A tryptophan on one of the target's helices is the landmark of this site, where a 93-residue minibinder lays its strands. The target is an asparaginase/glutaminase C-terminal domain-containing protein from a Thermoplasmatales archaeon.

Target sequence: MCEDVALVYFYPGMRADDIPEKKGIVIMGTGLGHVSKNLLSRLKELIENGSTVVMTSQCLYGRVNLNVYSTGRELLKIGVIPAEDMLPEVAYVKLMWVLAHAKDREEIKKLMLTNIAGEIGDRTLY

Starting binder: MRLRVTLRPREVMPRGTTSELAVFETEERPGEIYAPLRTPERGNIRYVFAVFKEEGNRLSLLDVKTVYLPRKDLSEEELDELDERFVREYISQ

Folding the sequences together gives this model.
Amino acid sequence: MCEDVALVYFYPGMRADDIPEKKGIVIMGTGLGHVSKNLLSRLKELIENGSTVVMTSQCLYGRVNLNVYSTGRELLKIGVIPAEDMLPEVAYVKLMWVLAHAKDREEIKKLMLTNIAGEIGDRTLY
Amino acid sequence: MRLRVTLRPREVMPRGTTSELAVFETEERPGEIYAPLRTPERGNIRYVFAVFKEEGNRLSLLDVKTVYLPRKDLSEEELDELDERFVREYISQ
């Protein structure tokens, strides 16, 4: 597995340099996968420099939907991968595995999103 | 049964206190990957215990359980023992 992955908890007031440069970055956004607008340029820079950025939600039953709001559409435009209903910690481990097995950025995205949601149900969450 | 640690990152940036995460495998259950992931959360430790299945060129999620434990002054050794306990309890079900 590729260990060069960060799990980043978004909070109001987070600065751009609080997001480290890693091969993989999993963001724990609020609500539908929200982050403040001041972080957009940092995330774009990281992606342009070769990082994979995955958006998750801090909400226990949260599902990422970046199409609902303007900042979310900007995140999609710069190449952020929406992890849908995947828990942040699950996305973190999956991204470590995917970065070790994928050949290029398109395969990274494909493998991250393939077979994600199963019967894992909300029934096993407390 | 013998657990192997396949991943032990020294830092989990940027949340502060978490030092190491462990991912476990066993020869008795090939392709199953156990991830007892812990992160601090306001007065608690959030455990997300995930079980993955590696099959060829894909990784799928078999099971996931979220547990919140009261924050205590546990040593790294005590936390590592708790990680292994979650894995062993899952396997023995």

All structures and binding outcomes here are computed, not measured. Edits are made to binder residues, and the partners they touch belong to the target. The parent is the best design so far.

## Variant 1

Problem: Binder Glu54 hydrogen-bonds to target Trp97 and His101, while Arg58 grazes Trp97. Which is predicted to bind more tightly, E54I+R58V or the parent?

Solution: The parent. Ile54 still rests against Trp97 but cannot form those hydrogen bonds, which probably contributes.

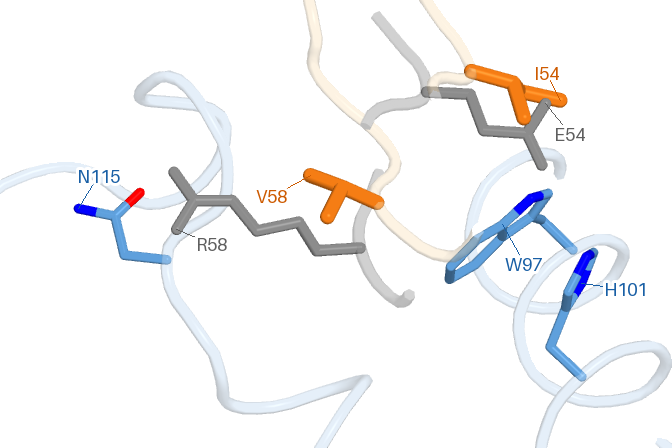
E54I+R58V near Trp97, His101 and Asn115, with old side chains gray, new ones orange and target residues blue. Each close-up shows one of several predicted models, with close polar atoms joined by dashes; the text counts only contacts that most of the models share.

## Variant 2

Problem: Binder Val48 lies against target Glu89; Val64 brushes Leu87, Val90 and Thr124. Does V48F+V64I weaken or strengthen the predicted association?

Solution: It weakens it greatly, leaving no reliable pose. Phenylalanine may be too bulky beside Glu89, though neither edit is tested alone.

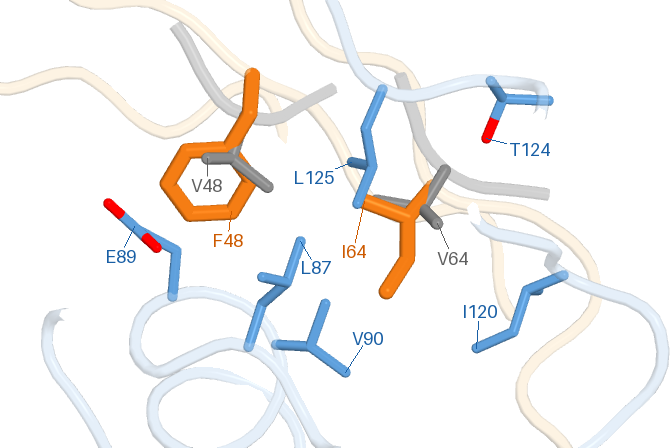
V48F+V64I laid on the parent's pose, near target Leu87, Glu89 and Val90.

## Variant 3

Problem: Binder Arg15 has no steady partner, Ile33 touches target Met1, Lys65 hydrogen-bonds to Tyr126, and Thr66 pairs backbones with Thr124. True or false: R15L+I33V+K65W+T66Y is predicted to bind less well than the parent.

Solution: True. Leu15 reaches target Tyr11 and Tyr66 reaches Leu60, but Val33 scarcely meets Met1 and both hydrogen bonds disappear. The losses apparently outweigh the gains.

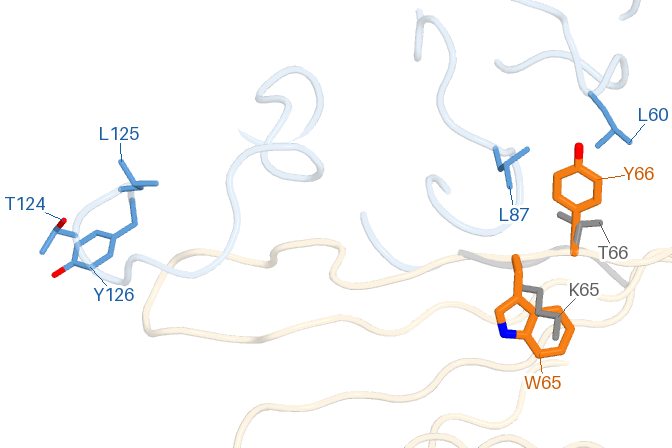
K65W+T66Y near target Leu60, Thr124 and Tyr126.

## Variant 4

Problem: Binder Leu59 nestles against target Lys94 and Trp97; Thr66 contacts Thr124 and Leu125. Which is modelled as the tighter binder, L59P+T66D or the parent?

Solution: The parent, by far; the variant cannot be placed with confidence. Proline lacks a backbone amide hydrogen and may disrupt the fifth strand.

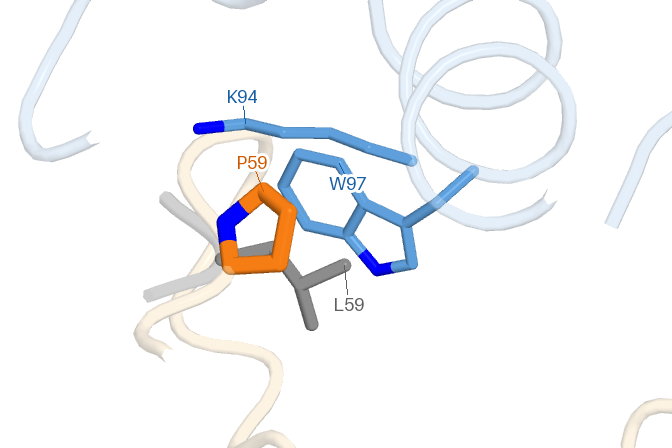
L59P laid on the parent's pose, beside target Lys94 and Trp97.

## Variant 5

Problem: Binder Leu59 touches target Lys94 and Trp97, while Val64 skims Leu87, Val90 and Thr124. Does L59K+V64W weaken or strengthen predicted binding?

Solution: It weakens it sharply, and no dependable complex emerges. Lysine may put a charge where nonpolar packing is needed, or tryptophan may crowd the interface.

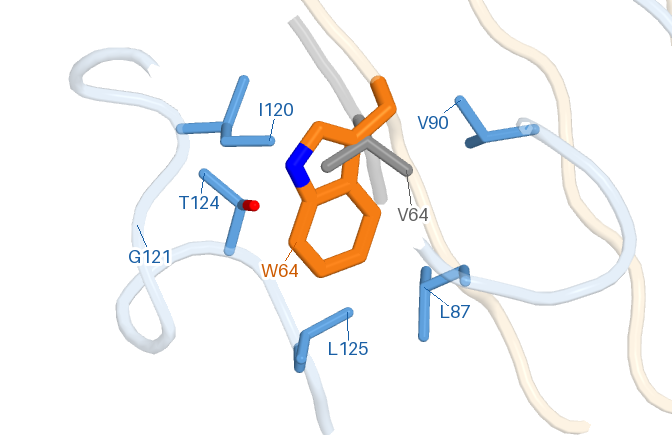
V64W laid on the parent's pose, near target Leu87, Val90 and Thr124.

## Variant 6

Problem: Binder Leu37 touches target Glu89, Phe52 covers Val90 and Val93, Lys65 bonds to Tyr126, and Thr39 lacks a steady partner. True or false: L37E+T39N+F52Y+K65I lowers predicted affinity.

Solution: True, and greatly. With no trustworthy pose the cause is uncertain, but repulsion between binder Glu37 and target Glu89 is plausible.

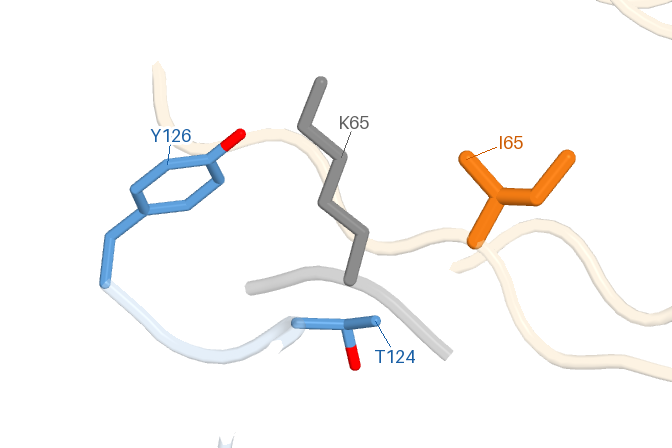
K65I laid on the parent's pose, beside target Thr124 and Tyr126.

## Variant 7

Problem: Binder Glu54 bonds to target Trp97 and His101, loop residues Gly56 and Asn57 graze Trp97, and Leu62 makes no lasting contact. Which is predicted to bind better, E54D+G56A+N57I+L62F or the parent?

Solution: The parent, by a wide margin. The variant's placement is unresolved. Aspartate may be too short for the hydrogen bonds, or losing glycine may strain the turn.

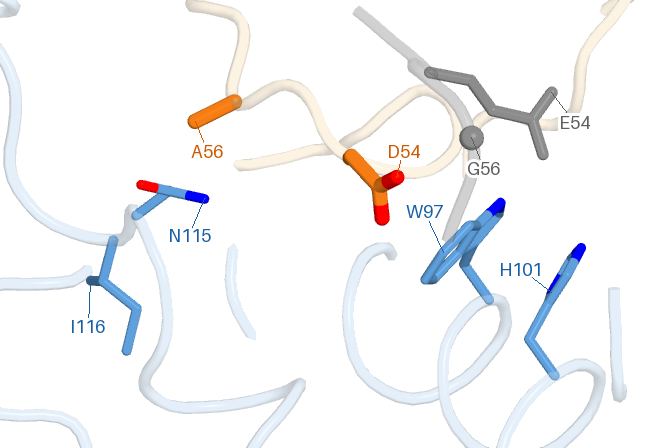
E54D+G56A laid on the parent's pose, near target Trp97 and His101.

## Variant 8

Problem: Binder Leu21 leans on target Tyr92, and Ile33 on Met1. Does L21I+I33V weaken or strengthen the modelled association?

Solution: It weakens it. Ile21 keeps Tyr92, but the shorter Val33 hardly reaches Met1, and binder Leu59 loses Lys94. Even conservative swaps seem able to loosen packing.

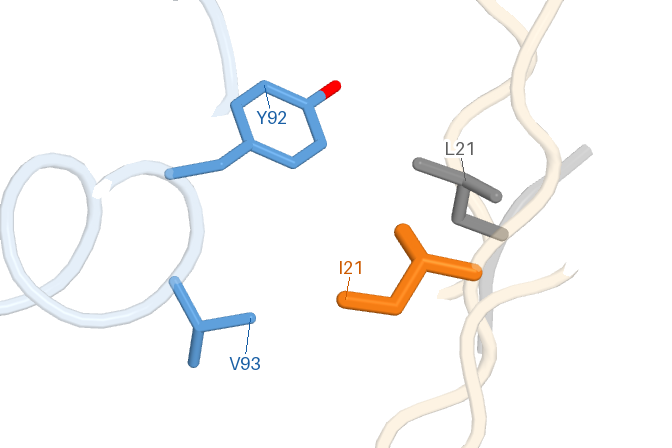
L21I beside target Tyr92 and Val93.

## Variant 9

Problem: Binder Phe52 sits on target Val90 and Val93, while Lys65 bonds to Tyr126. True or false: F52A+K65Y is expected to bind less well than the parent.

Solution: True, far less well. Ala52 only brushes Val93, Tyr65 finds no steady partner, and the binder shifts, its Leu7 and Val23 leaving target Met1. Removing the ring probably leaves a hydrophobic gap.

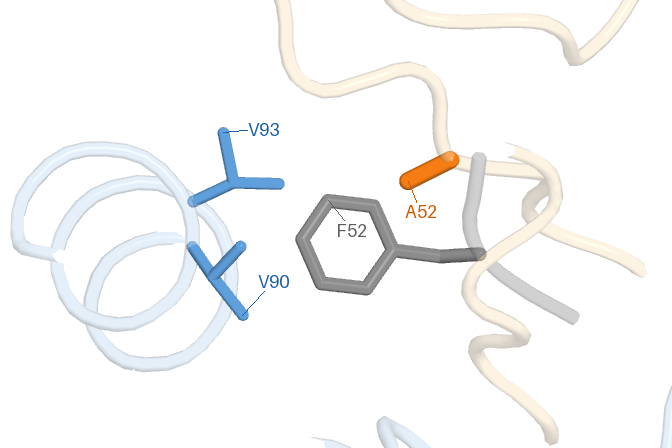
F52A beside target Val90 and Val93.

## Variant 10

Problem: Binder Val12 grazes target Leu7; Phe52 covers Val90 and Val93. Which is predicted to bind more tightly, V12R+F52Y or the parent?

Solution: The variant, which becomes the parent. Tyr52 keeps both valine contacts and hydrogen-bonds to the Val90 backbone, although binder Leu59 loses Lys94. Arg12 has no steady partner, so tyrosine is the likelier contributor, and Variant 6 probably suffers from its other edits.

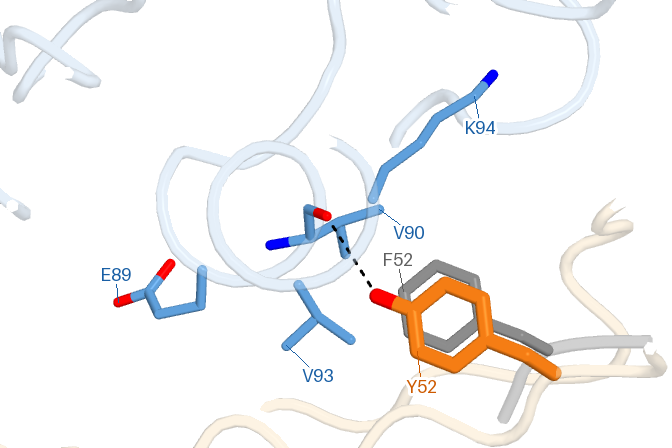
F52Y among target Glu89, Val90, Val93 and Lys94.

## Variant 11

Problem: Binder Leu61 now touches target Val90 and Glu119. Arg58 skims Trp97, and Val64 and Lys65 skim Thr124. Does R58K+L61F+V64T+K65Q weaken or strengthen predicted binding?

Solution: It weakens it severely, with no convincing pose. Leu61 has the closest contacts of the four, so crowding by phenylalanine is one suspect.

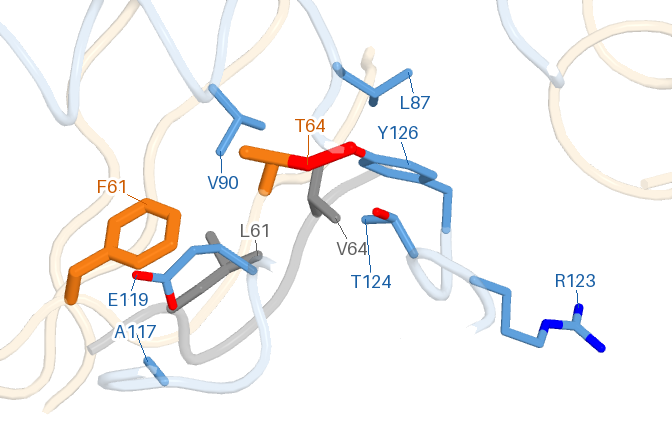
L61F+V64T laid on the parent's pose, near target Val90, Glu119 and Thr124.

## Variant 12

Problem: Binder Leu7 contacts target Met1 and Glu3, Met13 grazes target Leu7 and Tyr9, Ala50 grazes Val90, and Glu54 bonds to Trp97 and His101. True or false: L7A+M13L+A50N+E54W reduces computed affinity.

Solution: True, by a lot. Leu13 settles against target Leu7, but Ala7 and Asn50 make only faint contacts. Trp54 touches Trp97 and His101 without hydrogen bonds, suggesting, like Variant 1, that packing cannot replace them.

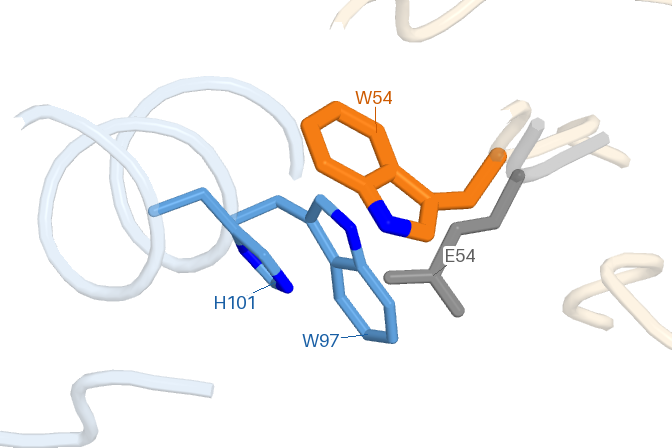
E54W beside target Trp97 and His101.

## Variant 13

Problem: Binder Pro9 brushes target Tyr92 and Met96; Glu11 touches Ala6 and Leu7 and bonds to Tyr92. Binder Leu37 contacts Glu89 and Tyr92; Asn57 skims Trp97, His101 and Leu111. Which is predicted to bind better, P9K+E11Q+L37V+N57K or the parent?

Solution: The variant, and all four edits carry forward. Lys9 lies along Tyr92 and Met96 and hydrogen-bonds to the backbones of Glu3 and Val5. Gln11 bonds to the backbone of target Leu7, and Val37 keeps both partners. Lys57 bonds to the His101 backbone and forms a salt bridge with Glu107. Binder Tyr52 loses its hydrogen bond, but long polar side chains reaching exposed backbone probably more than compensate. No single edit can take the credit.

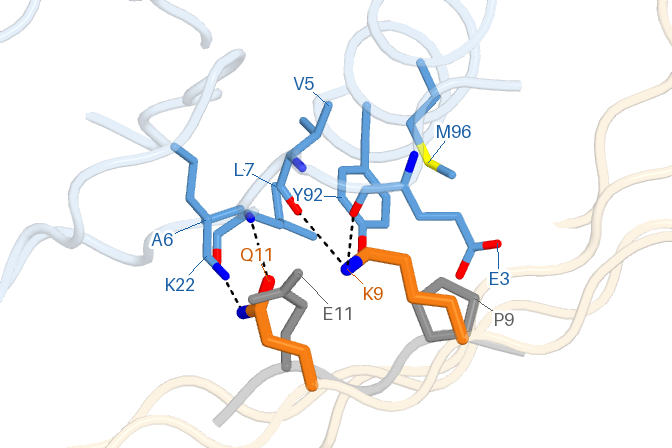
P9K+E11Q near target Glu3, Val5, Leu7, Tyr92 and Met96.

## Variant 14

Problem: Binder Val23 touches target Met1, while Thr66 now grazes Leu60 and Leu87. Does V23I+T66V weaken or strengthen the predicted association?

Solution: Neither, so the parent stays. Ile23 keeps Met1, and Val66 meets Leu60 and Leu125. Losses elsewhere, including binder Met13 against target Pro20, may cancel the gains.

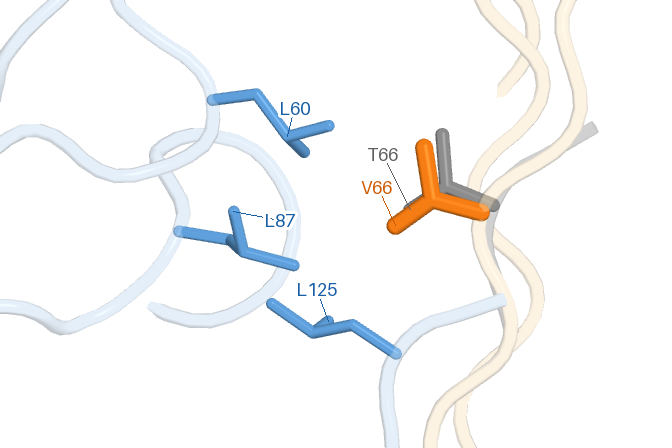
T66V near target Leu60, Leu87 and Leu125.

## Variant 15

Problem: Binder Lys9 and Gln11 bond to the target's backbone, Leu21 touches Tyr92 and Met96, and Leu59 touches Lys94 and Trp97. True or false: K9Q+Q11R+L21W+L59Q is predicted to bind less well than the parent.

Solution: True, much less well, with no credible pose. Four contact residues change together, so lost hydrogen bonds, crowding and poorer hydrophobic packing are all possible.

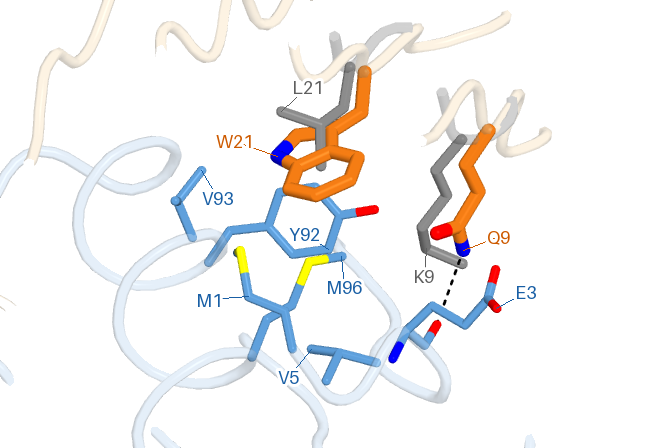
K9Q+L21W laid on the parent's pose, near target Glu3, Tyr92 and Met96.

## Variant 16

Problem: Binder Thr39 lightly touches target Leu7 and Glu89; Arg58 grazes Trp97 and Asn115. Which is modelled as binding more tightly, T39I+R58A or the parent?

Solution: Neither; they look equivalent, and the parent stays. Ile39 fits against target Leu7, Met28 and Glu89, while Ala58 still grazes Trp97. The contacts do not explain why the added packing brings no gain.

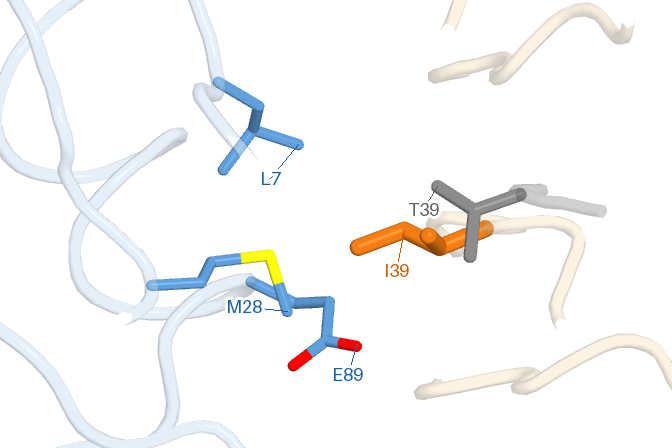
T39I near target Leu7, Met28 and Glu89.

## The resulting design

The best design is Variant 13, carrying P9K+E11Q+V12R+L37V+F52Y+N57K. It has a confidently modelled interface and is predicted to bind far better than the starting binder.

Final sequence: MRLRVTLRKRQRMPRGTTSELAVFETEERPGEIYAPVRTPERGNIRYVFAVYKEEGKRLSLLDVKTVYLPRKDLSEEELDELDERFVREYISQ

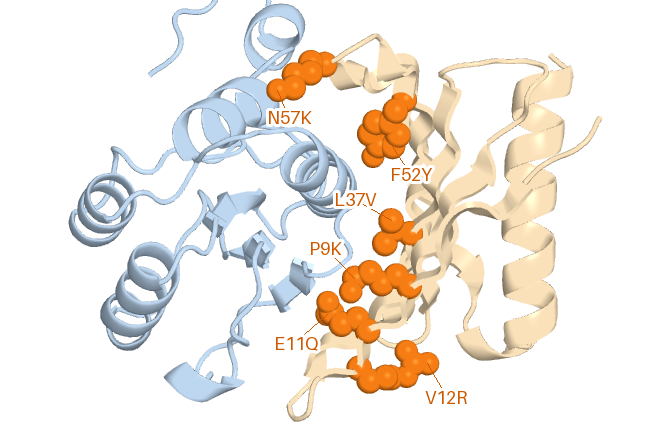
The final complex, with the target pale blue, the binder pale orange and side chains that differ from the start as orange spheres.

## What this target wants

The predictions favor a hydrophobic center: an aromatic ring at binder position 52, probably best as tyrosine, over target Val90 and Val93, with leucines at 21, 59 and 61 against Tyr92, Trp97 and Val90 respectively. Modest nonpolar side chains at 37 and 48 appear to suit target Glu89, whose charge is met by binder Arg46. Aliphatic residues at 7 and 23 cover target Met1.

Around that center, they favor long polar side chains: glutamate at 54 for target Trp97 and His101, lysine at 9 and glutamine at 11 for the target's N-terminal backbone, and lysine at 57 for Glu107.

Because edits come in groups, the cautions are inferences: avoid removing the ring at 52, replacing Glu54 or Leu59, shortening Ile33, placing an acid beside target Glu89, or adding large rings at 21, 48, 61 or 64.